# Mutating a Minibinder Against Bacillus subtilis UvrX

The target was the UmuC domain of UvrX, a putative UV-damage repair protein from Bacillus subtilis: ILCVDMKSFYASVSAVTMGLNPLTCYLAVVGNTDRQGSVVLAASPALKKDFGIKTGSRLFEIPEDPRIHIVNPQMKLFIRVSTEITKLFYRFVPEKCVHTYSIDESFLDAGKEDPEEMAKAIQSSMWREFGLMCTVGIGDNMLLSKLALDLESKKTKSGIARWRYEDVPNKLWKVRPLSKMWGIG

The starting design was a 91-residue minibinder: QSREIRLRAERMLQLLKFFVRTIRDVDDDDDDLRRRLRDLLDDLRRLAADFESDGDNDEDDLDRAEDRFFARFDRIADDHYRRKRRRRRRR

Binder helix 1 lay along a largely hydrophobic target surface formed by Tyr10, Leu41, Met75, Phe78, Ile79 and Ile103. Helix 3 and nearby loops reached the target's basic Arg35, Arg58 and Lys76. No binding was measured here; every structure and outcome is a prediction.

Each mutant was made from, and compared with, the current lead, initially the starting design.

## 1. L15R, I23V, D78E

Predicted binding was much weaker with L15R, I23V and D78E, and no reliable pose emerged. Binder Leu15 had nestled among the target's Tyr10, Met75, Phe78 and Ile103, where burying a charge would probably be costly. The other mutations altered binder contacts with target Val39, Asn32 and Arg35.

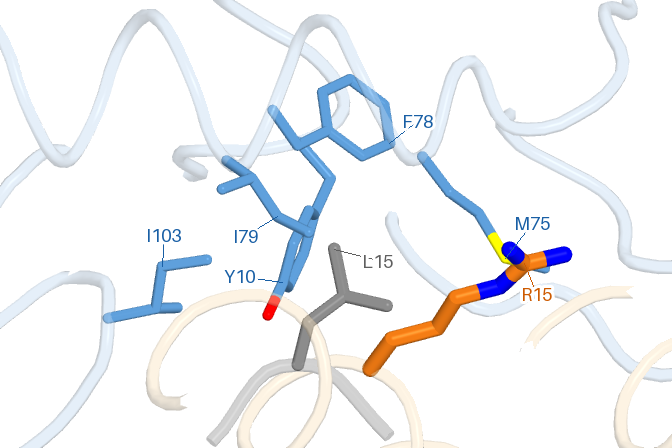
L15R overlaid on the earlier pose near Tyr10, Met75 and Phe78, with the old side chain gray, the new one orange and target residues blue. The close-ups each come from a single predicted structure, whose polar contacts are dashed; the discussion ignores those that don't recur across predictions.

## 2. R3E, V26A, F70W

R3E, V26A and F70W were predicted to destabilize the complex greatly, leaving its geometry uncertain. Binder Arg3 had formed a salt bridge with target Glu95, which glutamate might repel. Alanine offered less surface to target Val39 and Gly56, while tryptophan may have crowded Met75, Lys76 and Ile79.

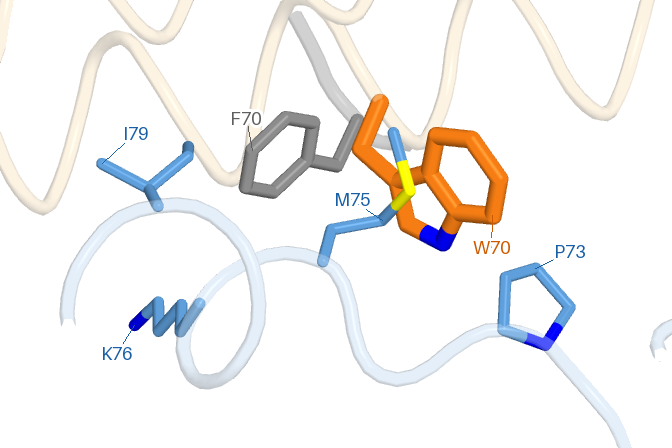
F70W beside target Met75, Lys76 and Ile79.

## 3. F18L, V26Y, D74W

The mutant carrying F18L, V26Y and D74W came out far behind in the prediction. Binder Leu18 still touched target Tyr10, Tyr26 traded Val39 for a backbone hydrogen bond to Thr55, and Trp74 reached Gly31, Pro73 and Met75. However, binder Phe19 lost target Pro73 and Phe78, and Leu7 lost Thr86, suggesting that the new bulk disturbed existing packing.

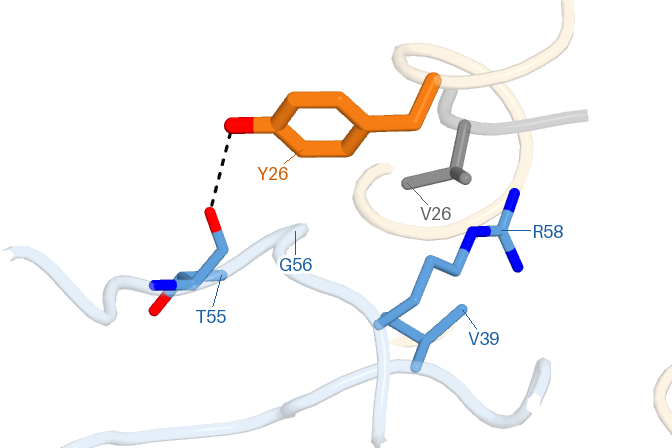
V26Y with target Val39, Thr55 and Gly56.

## 4. L7N, V26D, Y81L

With L7N, V26D and Y81L, predicted binding was sharply reduced and the binder could not be placed reliably. Polar groups replaced binder side chains that had rested on target Thr83, Thr86 and Val39. Leucine also removed the binder ring covering the target's Arg35 to Val39 loop.

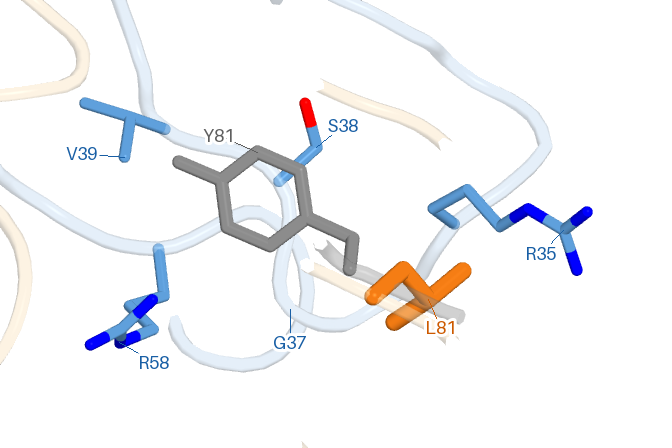
Y81L overlaid on the earlier pose near target Arg35, Gly37 and Ser38.

## 5. Q14N, L15W, K84Y

Q14N, L15W and K84Y made predicted binding much weaker, with no dependable pose. Tryptophan may have been too large for binder Leu15's niche, and asparagine too short to copy Gln14's hydrogen bond to the target's Ile103 backbone. Removing binder Lys84's charge near target Arg58 did not compensate.

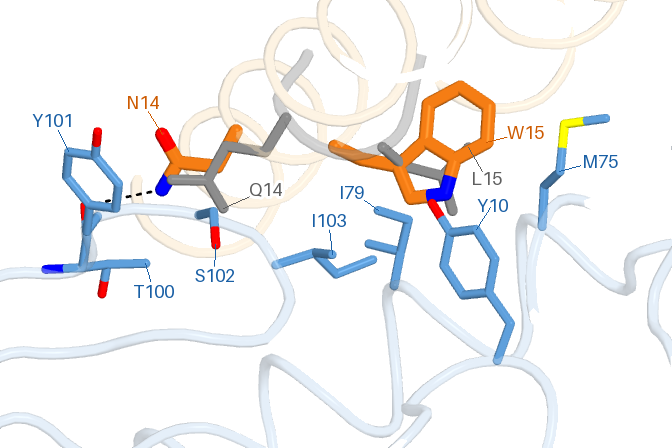
L15W and Q14N near target Tyr10, Met75 and Ile103.

## 6. L15I, L16S, R82L

Combining L15I, L16S and R82L was predicted to destabilize the complex markedly. Binder Ile15 kept leucine's partners and added target Ile79, but Ser16 and Phe73 lost touch with target Met75. Binder Leu82 only grazed target Arg35, and Gln14 lost its hydrogen bond. Thinner packing around Met75 may have contributed.

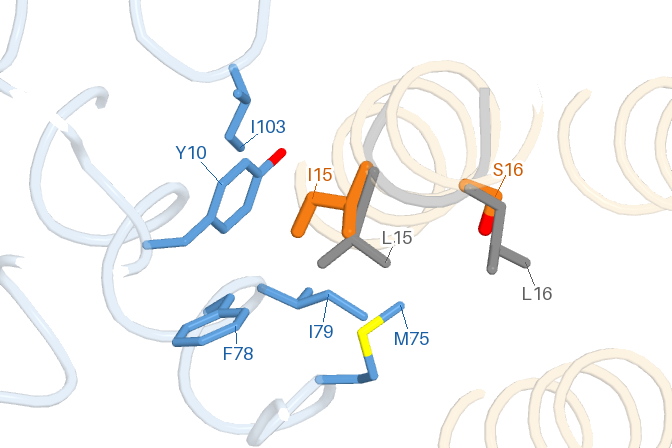
L15I and L16S near target Met75, Phe78 and Ile79.

## 7. R11F, Q14L, F18L

Predicted binding fell steeply with R11F, Q14L and F18L, and the pose was unresolved. Binder Arg11 had hydrogen-bonded to target Ser82, Thr86 and Thr100, which phenylalanine cannot do. The leucines removed another hydrogen-bonding group and the ring facing target Tyr10.

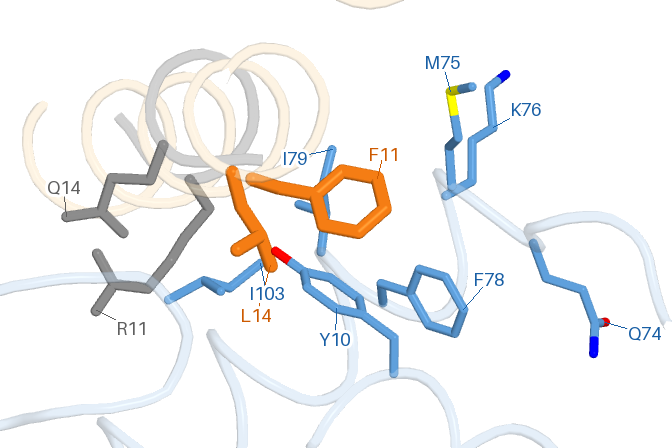
R11F and Q14L overlaid on the earlier pose near target Phe78, Ile79 and Ile103.

## 8. L7V, L15F, D63L

L7V, L15F and D63L left the mutant far behind in the prediction, without a trustworthy pose. A rigid ring may have fitted poorly at binder position 15, and valine had less reach toward target Thr83 and Thr86. Binder Asp63 had only brushed target Lys76.

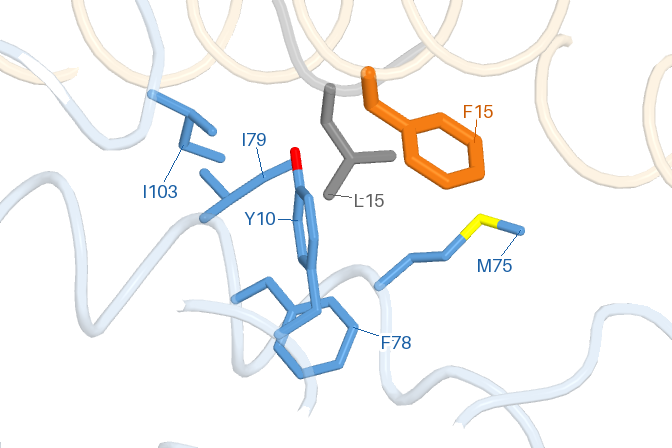
L15F overlaid on the earlier pose among target Tyr10, Met75 and Phe78.

## 9. E66N, F70W, Y81L

For E66N, F70W and Y81L, predicted binding was greatly reduced, and no clear arrangement emerged. Binder Glu66 and Phe70 had both leaned on target Lys76, so this mutant removed an acid and added bulk beside that lysine. It also gave up binder Tyr81's broad contact with the target loop.

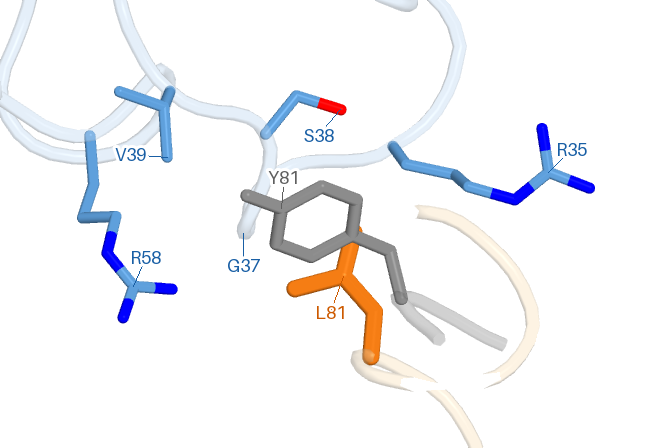
Y81L beside target Arg35, Gly37, Ser38 and Val39.

## 10. Q14T, V26E, R82Y

Q14T, V26E and R82Y were predicted to destabilize the complex severely, and the binder's position was uncertain. Threonine shortened the side chain facing target Ser102 and Ile103, while glutamate put a charge where binder Val26 had met target Val39. Removing the positive charge near target Arg35 was no remedy.

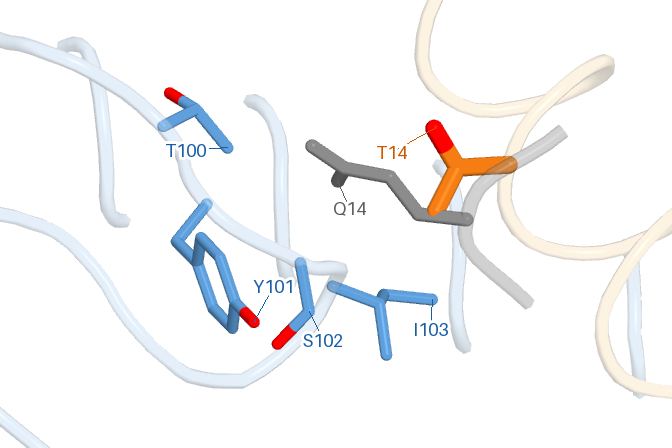
Q14T near target Ser102 and Ile103.

## 11. R11Q, L15I, F18I

With R11Q, L15I and F18I, predicted binding was much weaker. The binder adopted a different pose, in which Gln11 lay on target Met75, Ile79 and Ile103 without arginine's hydrogen bonds. Binder Ile15 met target Leu41 and Met75, and Ile18 moved to Thr55. Arg11 and Phe18 may therefore have helped hold the helix in register.

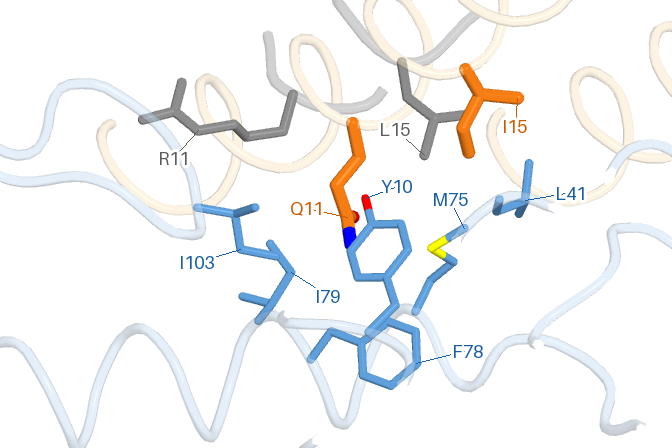
R11Q and L15I near target Leu41, Met75 and Ile79, with the old binder overlaid on the new pose.

## 12. R3H, L15I, A77V

Predicted binding was improved by R3H, L15I and A77V, and this mutant became the current lead. Binder His3 exchanged the salt bridge to target Glu95 for a hydrogen bond to Tyr90. Ile15 gained target Ile79 but lost Met75, and Val77 lightly touched Gly31, Asn32 and Ser38. Binder Glu66 also reached Ile79, while Gln14's hydrogen bond proved dispensable. L15I had appeared in two poor mutants, so its companions evidently mattered.

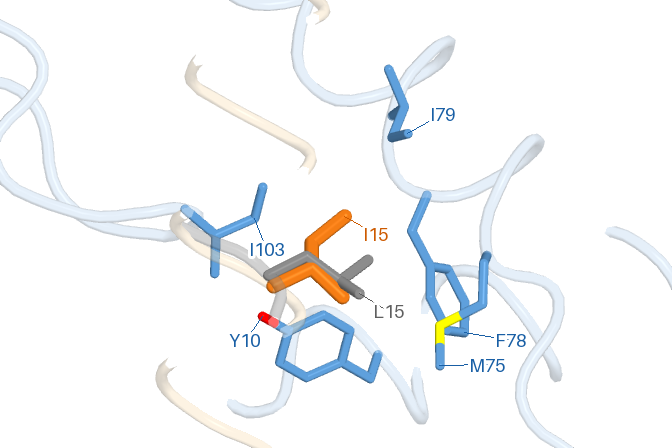
L15I among target Tyr10, Phe78, Ile79 and Ile103.

## 13. H3I, F70D, K84W

H3I, F70D and K84W were predicted to stabilize the complex, and all three were carried into the current lead. Binder Trp84 spread over target Gly37, Arg58 and Phe60, replacing a likely charge repulsion with packing. Ile3 left target Tyr90 for Glu95, and the smaller Asp70 touched only Met75. Binder Ile15 and Leu16 now pressed on Met75 as Phe73 withdrew, and Val77 settled against target Gly31. No single mutation could be credited.

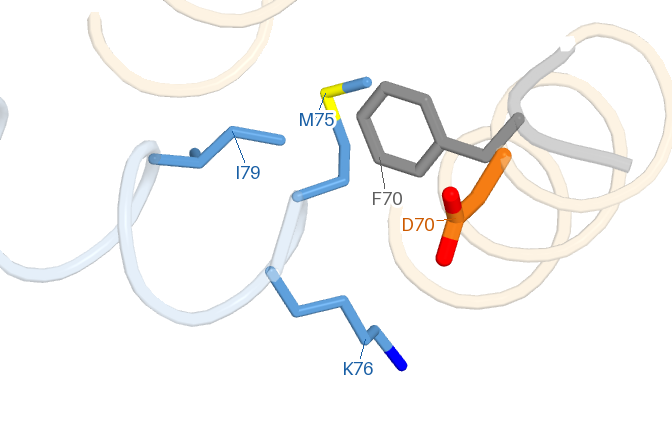
F70D beside target Met75, Lys76 and Ile79.

## 14. F19I, D27Y, R88K

Predicted binding was far weaker with F19I, D27Y and R88K, and no credible pose remained. Binder Phe19 had spanned target Tyr10, Leu41, Pro73, Met75 and Phe78, probably too wide a surface for isoleucine. D27Y removed the salt bridge to target Arg58, whereas binder Arg88 had made no lasting contact.

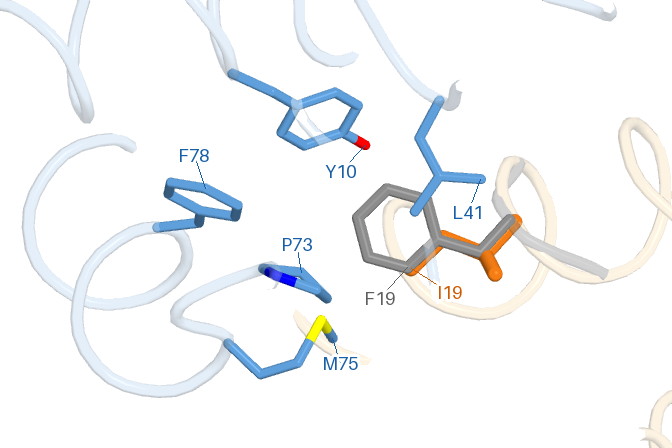
F19I among target Tyr10, Leu41, Pro73, Met75 and Phe78.

## 15. F18H, R24Y, D27Y

The F18H, R24Y and D27Y mutant came out behind in the prediction. Binder His18 stayed on target Tyr10 and added a hydrogen bond, while Tyr24 made no steady contact. Tyr27 touched target Val39 and Arg58 and hydrogen-bonded to the Gly37 backbone. These gains apparently did not offset the lost salt bridge and binder Trp84's separation from Arg58.

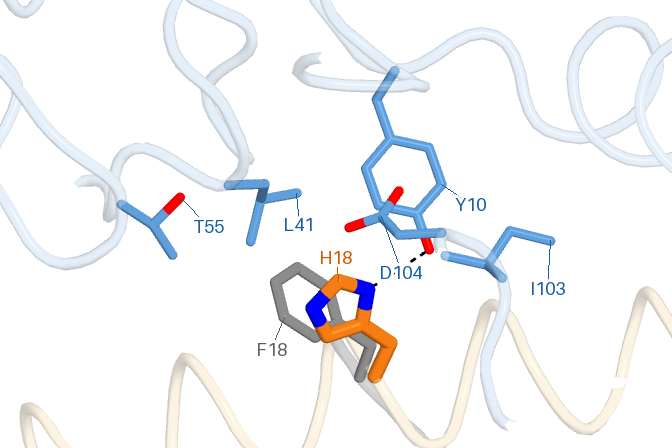
F18H near target Tyr10, Leu41 and Thr55.

## 16. E4W, D27Q, W84M

E4W, D27Q and W84M reduced predicted binding substantially. Binder Trp4 lay against target Lys87 and Tyr90, and Gln27 against Val39, but the salt bridges to Lys87 and Arg58 were gone. Binder Met84 merely skimmed Arg58, abandoning target Gly37 and Phe60. Both charge pairing and aromatic coverage may have mattered.

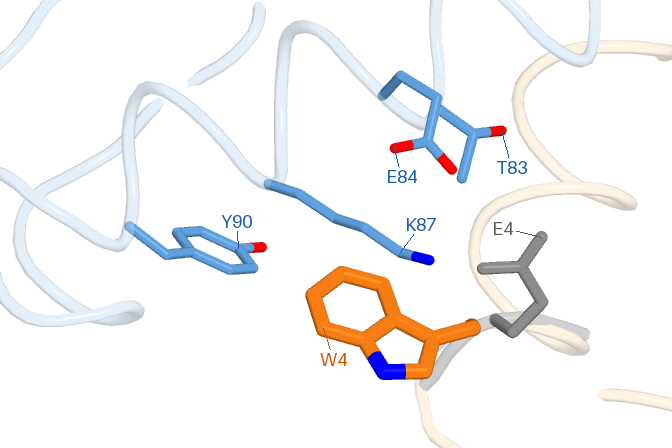
E4W near target Glu84, Lys87 and Tyr90.

## 17. E4L, F73R, D78H

E4L, F73R and D78H were predicted to destabilize the complex strongly, leaving no reliable pose. Binder Glu4 and Asp78 had paired with target Lys87 and Arg35, and neither replacement was acidic. Arginine also introduced a charge where binder Phe73 had grazed target Pro73.

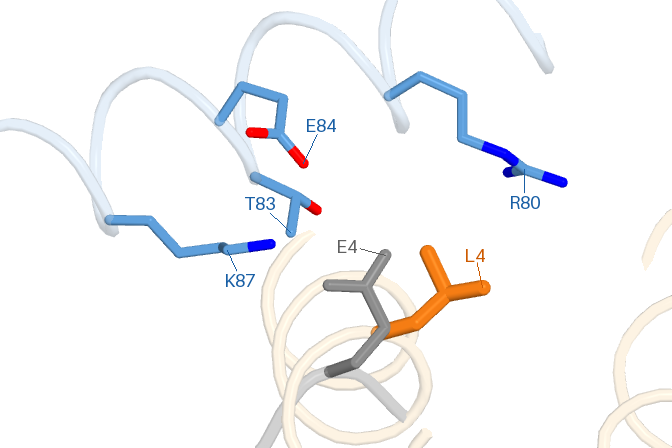
E4L overlaid on the earlier pose near target Glu84 and Lys87.

## 18. R8Y, F73L, Y81W

With R8Y, F73L and Y81W, the mutant finished far behind in the prediction. Binder Tyr8 removed a like charge near target Arg80 and kept Ile79, but lost Thr83. Leu73 made no steady contact, and Trp81 exchanged target Arg35 and Ser38 for Phe60. Binder Phe19 also lost target Phe78, hinting that the disturbance reached the central patch.

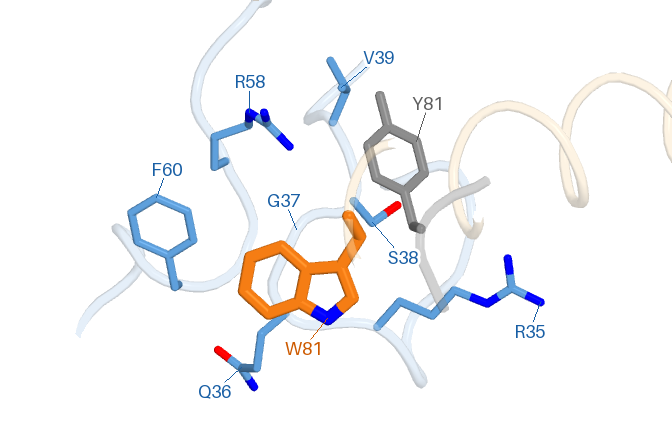
Y81W near target Arg35, Gly37 and Phe60.

## The final design and what the target favors

Mutant 13 was the best overall. It carried R3I, L15I, F70D, A77V and K84W, had a confidently modelled interface, and showed stronger predicted binding than the start.

Its sequence was: QSIEIRLRAERMLQILKFFVRTIRDVDDDDDDLRRRLRDLLDDLRRLAADFESDGDNDEDDLDRAEDRFDARFDRIVDDHYRRWRRRRRRR

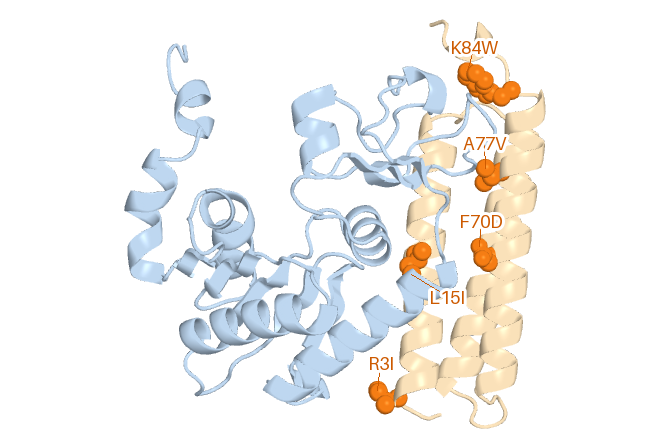
The final complex, with the target pale blue, the binder pale orange and side chains that differ from the start as orange spheres.

Because mutations always came in groups, preferences at single positions remain inferences. The predictions favored a hydrophobic helix face against target Tyr10, Met75, Phe78 and Ile79, with isoleucine or leucine at binder position 15 and phenylalanine at 18 and 19. Beside it, binder Arg11 supplied hydrogen bonds to target Ser82, Thr86 and Thr100, and the compact Val26 covered Val39.

At the rim, the predictions favored acids facing the target's basic residues: binder Glu4 with Lys87, Asp27 with Arg58, Asp63 and Glu66 with Arg80, Asp67 with Lys76, and Asp78 with Arg35. Binder Tyr81 and Trp84 provided aromatic cover around target Gly37.

The predictions argued against charged or aromatic side chains at binder position 15, tryptophan at 70, and replacing Arg11, Val26 or Tyr81. Mutants that traded the salt bridges at binder positions 4 or 27 for packing also fell behind.